Design review of a nanobody against a Streptomyces RNase A-like domain

The target is an RNase A-like domain-containing protein from Streptomyces, and the sequence used may be just one domain of it.

Target sequence: MDKHVGKTDAQLAQRLRDQADDNNNWPERRKPMTGGSSSFKDMPDAQRLTEHNLRSEQSEIDTWLATNPPEGKTQAFTSPAPHDEVSGRYVSKQPTPDPGSPGSTIPGTGYKDHGLDAKAVDVKNVKTILKCDSRLDPPYIIYTSMPAP

The site combines a helical stretch from Met43 to Gln58, a loop from Arg135 to Pro138, and a strand from Tyr140 to Ser145. The binder is a 124-residue nanobody, numbered sequentially along its chain.

Starting binder: QVQLVESGGGLVQPGGSLRLSCAASGFTLSLYNMGWFRQDPGKEREFVAALAWFGGRTAYADSVKGRFTISRDNAKNTLYLQMNNPKPEDTAVYYCARGDFLSLSLTEEGYNYWGQGTQVTVSS

At the start, the binder's CDR1 residue Leu31 makes a backbone hydrogen bond to target Gln47. In CDR2, Trp53 and Phe54 lie against the helical stretch, while Arg57 and Thr58 meet the target loop. In CDR3, Phe101 covers target Met43, Ala46, Gln47 and Thr50, and Leu104 and Leu106 reach the loop. Every structure and binding outcome here is computed, not measured. Each step starts from the current lead and is judged against it, and all swaps are in the binder.

The binder is first altered by Leu31→Lys and Phe101→Asp, and its predicted grip tightens. Lys31 keeps the backbone bond to target Gln47. Asp101 gives up the ring's helical contacts and sits near target Asp2, a like charge, while binder Leu102 moves onto target Met43. Trading packing for possible repulsion does not explain a gain, though Leu102 may compensate. Both swaps enter the current lead.

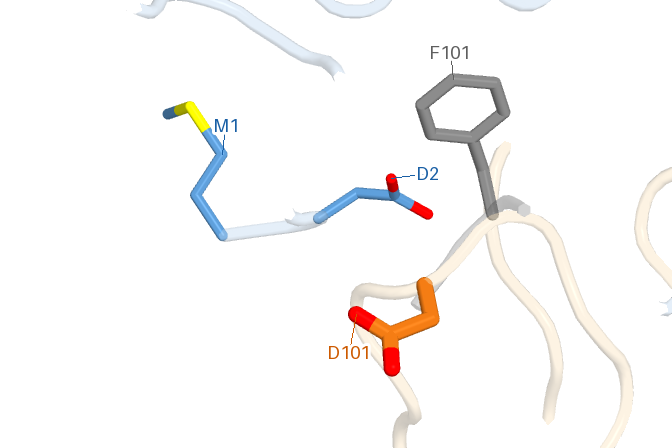
Phe101→Asp near target Met1 and Asp2, with the old binder laid onto the new pose; close-ups show old side chains in gray, new ones in orange and target residues in blue. Throughout, dashed lines are the polar contacts of just the one model drawn; the description keeps to bonds found in a majority of the models.

The modelled grip of the Lys31→Asn, Arg57→Leu variant loosens. Asn31 retains the bond to target Gln47. Leu57 still rests on target Leu136, Pro138 and Tyr140, but cannot make arginine's hydrogen bonds to the backbone of the latter two. Those bonds or the charge at 31 could matter, and the pair does not separate them. The lead stands.

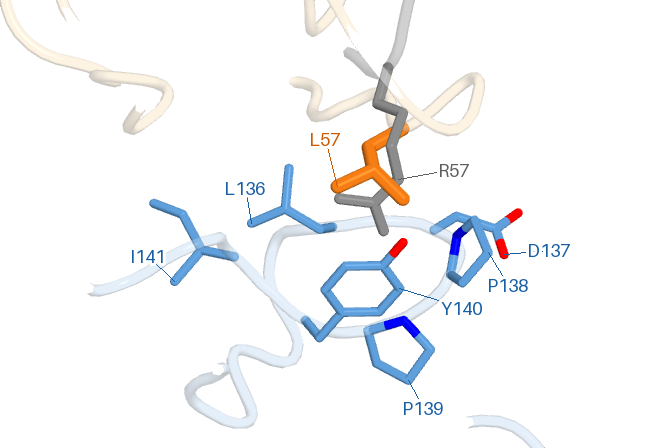
Arg57→Leu beside target Leu136 through Ile141.

The interaction of the Phe54→Thr, Leu102→Ala variant loses a great deal of predicted strength. No reliable pose emerges. In the lead, Phe54 covers target Glu51, Leu54 and Ile142, and Leu102 covers target Met43, Ala46 and Gln47. Shrinking both probably removes too much nonpolar surface, and neither swap is kept.

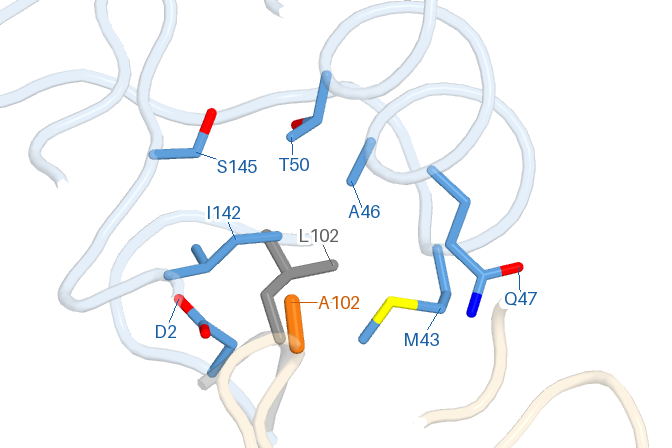
Leu102→Ala laid onto the earlier pose, near target Met43, Ala46, Gln47 and Thr50.

Next come Trp53→Tyr and Asp101→Leu, which loosen the computed grip sharply. Tyr53 keeps target Gln47 and Ile142 but trades Thr50 for Glu51. Leu101 settles on target Met43 and Gln47, and binder Leu102 shifts from target Ala46 to Thr50. The smaller ring may fill its space less well, or the two leucines may compete for one patch. Both are discarded.

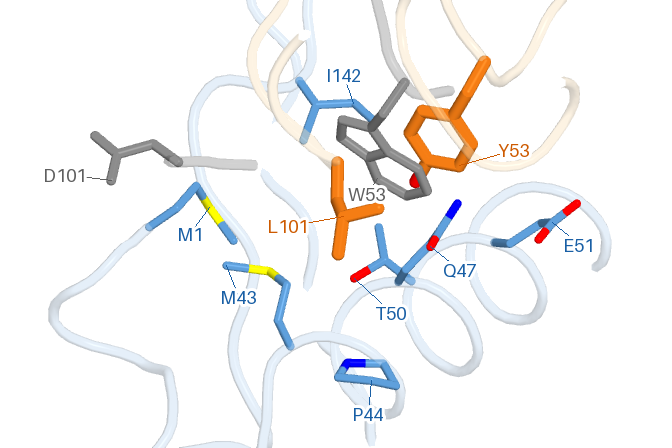
Trp53→Tyr and Asp101→Leu among target Met43, Gln47, Thr50, Glu51 and Ile142.

With Arg57→Ser and Leu102→Lys, the predicted grip is far looser. The binder finds no convincing placement. Serine offers little to cover target Leu136, Pro138 and Tyr140, and lysine brings a charge to the largely nonpolar patch around target Met43 and Ala46. Either could be responsible, and the lead is unchanged.

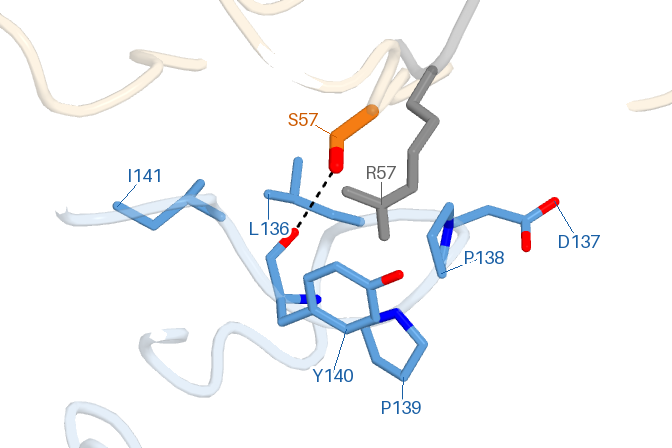
Arg57→Ser beside target Leu136 through Ile141.

The Arg57→His, Asp101→Asn variant keeps about the predicted strength of the lead. His57 lies along target Leu136, Asp137, Pro138 and Tyr140 without arginine's hydrogen bonds, and binder Thr58 regains a backbone bond to target Asp137 that the starting design had. Asn101 removes the like-charge pairing and only grazes target Met1 and Asp2. Arginine's bonds look replaceable, but neither swap is adopted.

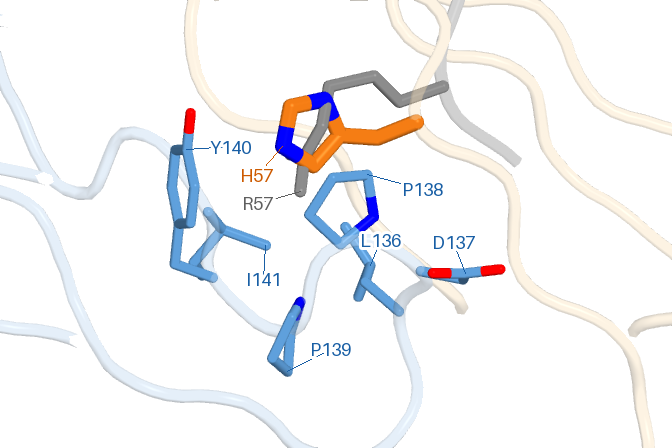
Arg57→His beside target Leu136, Asp137, Pro138 and Tyr140.

Altering CDR3 by Leu102→Ile and Leu104→Ala leaves the modelled grip about as it was. Ile102 loses target Met43 and a backbone bond to Asp2, but covers Ala46, Gln47 and Thr50. Where Leu104 only brushed the target, Ala104 meets Ile141 and bonds backbone to backbone with Ile142, as binder Ser103 loses its bond there. These exchanges seem to balance, and the lead stays.

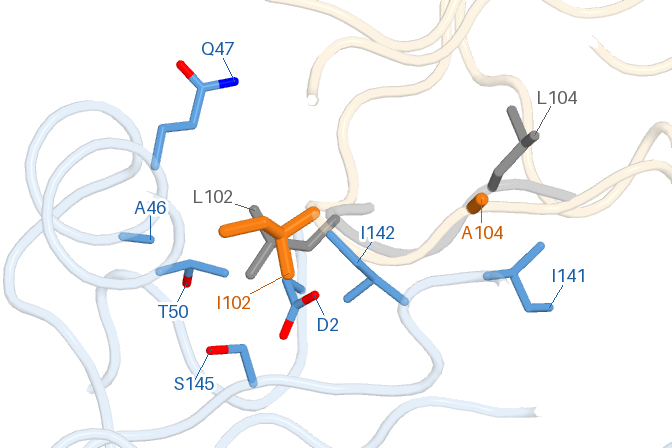
Leu102→Ile and Leu104→Ala near target Ala46, Gln47, Thr50, Ile141 and Ile142.

The expected grip of the Arg57→Phe, Leu102→Gln variant loosens greatly, and the pair is dropped. No dependable pose is found. Phenylalanine may sit awkwardly on the target loop, but this is also another collapse in which binder position 102 loses its sizeable hydrophobic side chain, which suggests that the patch at target Met43 and Ala46 needs one.

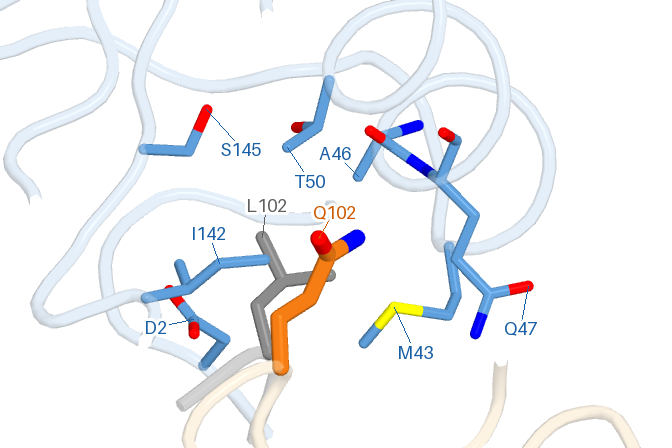
Leu102→Gln laid onto the earlier pose, near target Met43, Ala46, Gln47 and Thr50.

The interaction of the Arg57→Val, Leu102→Ile variant gains predicted strength. Val57 covers target Leu136, Pro138 and Tyr140 without arginine's hydrogen bonds, and Ile102 moves to target Met1 and Ile142. Binder Thr58 bonds to target Asp137, Trp53 gains target Glu51, and Asp101 leaves target Asp2. Ile102 brought no gain alongside Ala104, so valine may be the contributor, although the contacts do not explain why the similar Leu57 variant fared worse. This becomes the current lead.

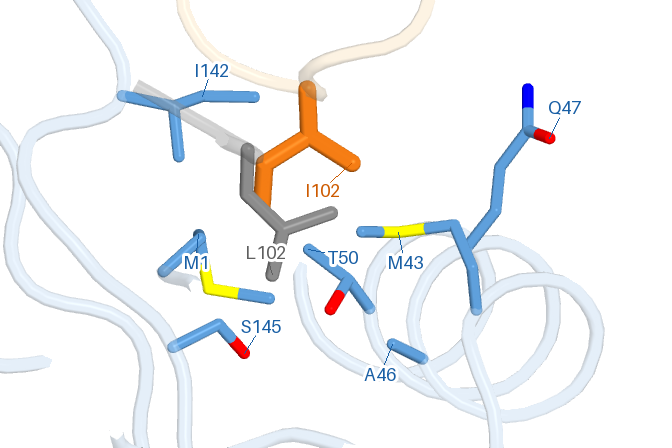
Leu102→Ile among target Met1, Met43, Ala46, Gln47, Thr50 and Ile142.

The binder is then altered in CDR2 by Gly55→Ala and Gly56→Asp, and its predicted grip slackens greatly. Both positions only skim the target, before and after. Asp56 brings a negative charge toward target Asp137, and glycine permits backbone angles that other residues resist, so repulsion or loop strain is plausible. Binder Ile102 also loses target Met1 and Ile142. The glycines stay.

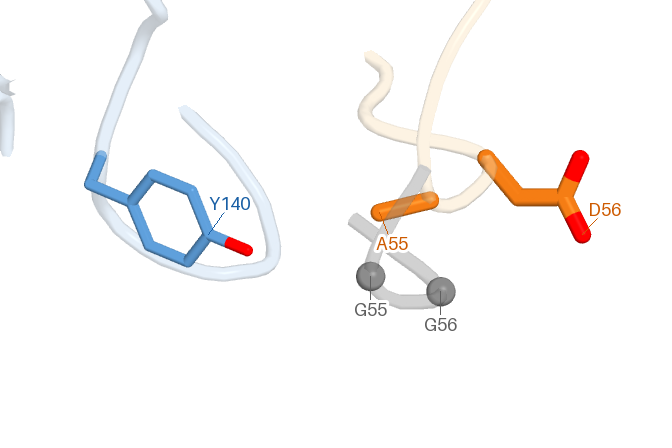
Gly55→Ala and Gly56→Asp near target Tyr140.

For the Ile102→Phe, Ser103→Asp variant, the computed grip loosens. Phe102 adds target Met43, Ala46, Gln47 and Thr50 to isoleucine's contacts. Asp103 still touches target Ile141, but a backbone-to-backbone bond replaces serine's bond to the backbone of Ile142. A carboxylate beside these nonpolar residues may cost more than the ring earns, or the ring may crowd the site. Neither is kept.

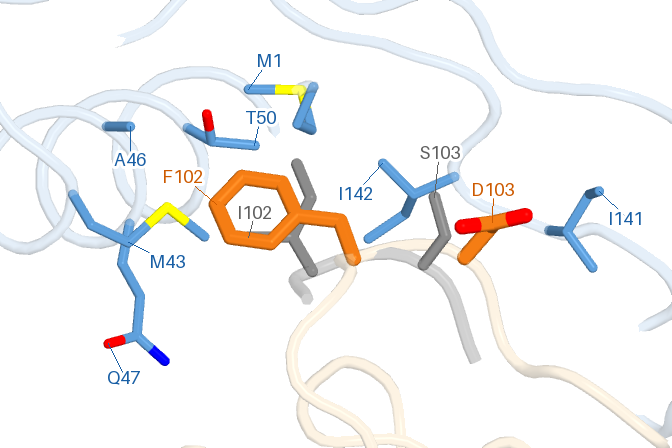
Ile102→Phe and Ser103→Asp against target Met1, Met43, Thr50, Ile141 and Ile142.

The Thr58→Tyr, Leu106→Lys variant loses much of the lead's predicted strength and is set aside. Its pose cannot be determined with confidence. In the lead, Thr58 bonds to the backbone of target Asp137, and Leu106 rests on target Arg135 and Leu136. Lysine would put a positive charge beside that arginine, while tyrosine's bulk could disturb the backbone pairing.

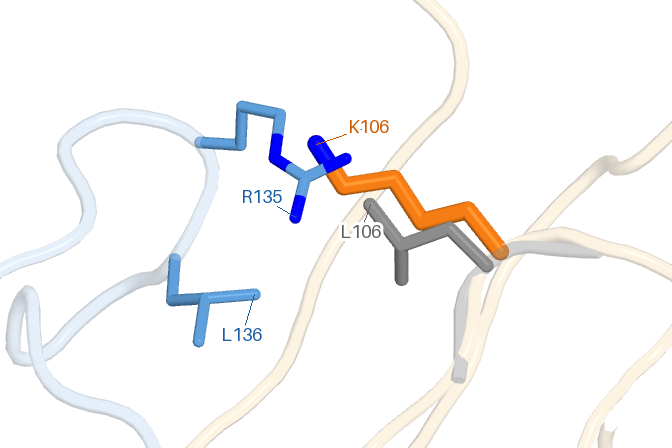
Leu106→Lys laid onto the earlier pose, beside target Arg135 and Leu136.

Swapping Phe54→Trp and Leu106→Tyr loosens the modelled grip severely. Trp54 leaves target Arg55, keeps Leu54, reaches Tyr140, Ile141 and Ile142, and hydrogen-bonds to Tyr140. Tyr106 leaves target Leu136, meets Ile141 and bonds to Asp133. The added contacts do not account for the loss, though the larger rings may force a poorer overall fit. The lead holds.

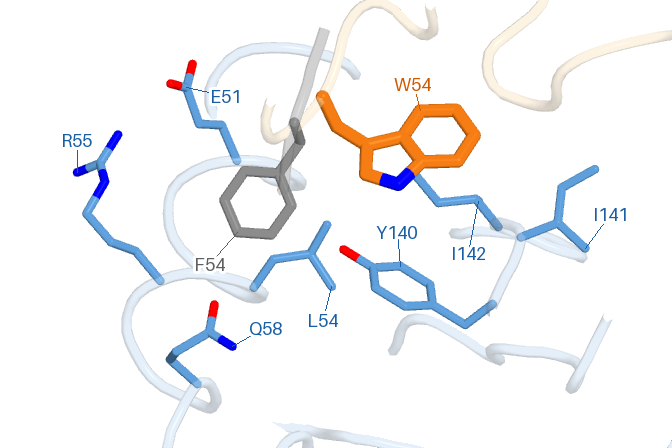
Phe54→Trp among target Leu54, Arg55, Tyr140, Ile141 and Ile142.

The predicted grip of the Ile102→Leu, Glu108→Ala variant tightens. The restored Leu102 gives up target Ile142, keeps Met1 and spreads over Met43, Ala46, Gln47 and Thr50, while binder Asp101 also meets target Met1. Position 108, in CDR3, makes no lasting contact in either form. Leucine's fit on the helix is a plausible cause, but an indirect effect of removing the charge remains possible. Both swaps join the current lead.

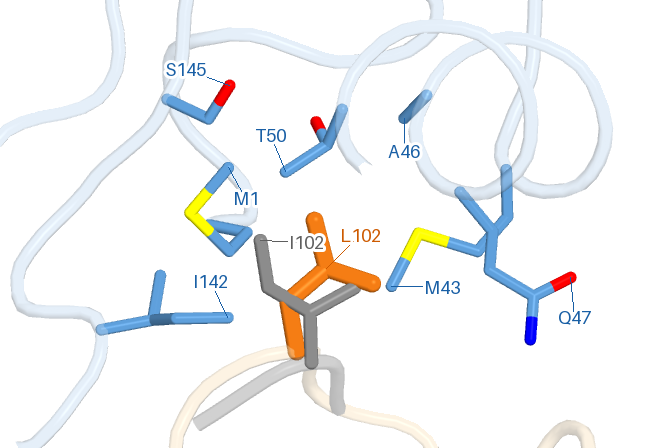
Ile102→Leu against target Met1, Met43, Ala46, Gln47 and Thr50.

The interaction of the Asp100→Gly, Leu104→Ile variant roughly matches the lead in computed strength. Position 100 barely reaches target Met43 either way. Ile104 sits more fully on target Leu136 and Ile141, but binder Leu106 loses target Leu136, Phe54 loses target Glu51, and Lys31 loses its bond to target Gln47. Gains and losses may cancel, and the lead is retained.

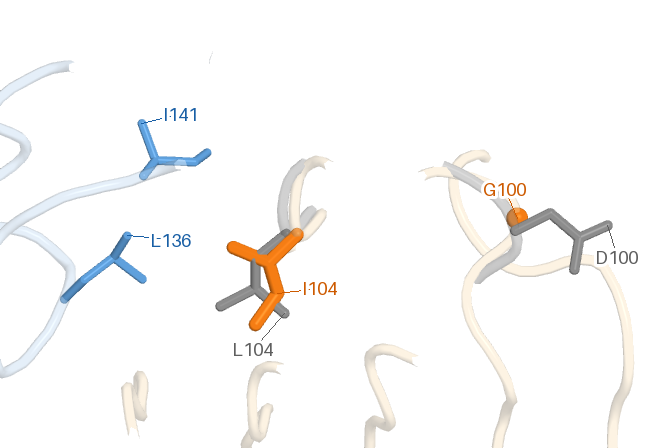
Asp100→Gly and Leu104→Ile, with target Leu136 and Ile141.

The binder is altered by Leu104→Val and Leu106→His, and its expected grip becomes far looser. Val104 closes onto target Leu136 and Ile141, and His106 keeps leucine's partners, target Arg135 and Leu136. Binder Asp101 and Leu102 both lose target Met1. Since alanine and isoleucine at 104 appear tolerated, the more polar histidine is the likelier cause. Neither swap is taken.

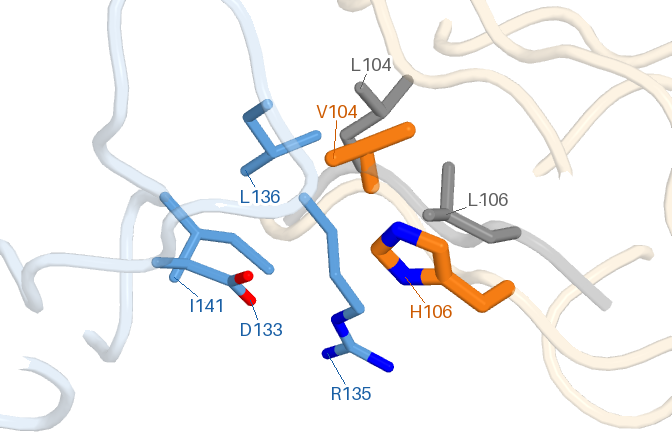
Leu104→Val and Leu106→His near target Asp133, Arg135, Leu136 and Ile141.

The best design overall carries Leu31→Lys, Arg57→Val, Phe101→Asp and Glu108→Ala, with Leu102 back as it began. It is predicted to bind far better than the start, and its modelled interface is a confident one.

Final binder: QVQLVESGGGLVQPGGSLRLSCAASGFTLSKYNMGWFRQDPGKEREFVAALAWFGGVTAYADSVKGRFTISRDNAKNTLYLQMNNPKPEDTAVYYCARGDDLSLSLTAEGYNYWGQGTQVTVSS

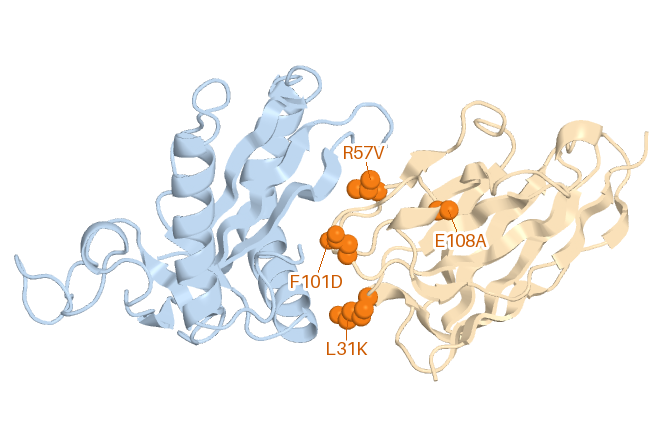
The whole final complex, with the target in pale blue, the binder in pale orange and side chains that differ from the start as orange spheres.

Because the swaps come in pairs, the preferences at single positions are inferences. On the target's helical stretch, the predictions favor a sizeable aliphatic side chain at binder 102, preferably leucine, over target Met43, Ala46, Gln47 and Thr50. They favor keeping Trp53 on target Gln47, Thr50, Glu51 and Ile142, and Phe54 on target Glu51, Leu54 and Arg55. Binder Lys31 forms a salt bridge with target Glu51 in the final model, and position 101 does best with a small polar residue.

On the target's loop and strand, the predictions favor a compact hydrophobic Val57 against target Leu136, Pro138 and Tyr140, Thr58 and Ser103 bonded to the backbones of target Asp137 and Ile142, and Leu106 on target Arg135 and Leu136. Binder positions 100 and 104 appear more forgiving. The predictions argue against tiny or polar residues at 102, polar or charged ones at 106, an acid at 103, and replacing the glycines at 55 and 56. Larger rings that add contacts bring no predicted benefit in the combinations tried.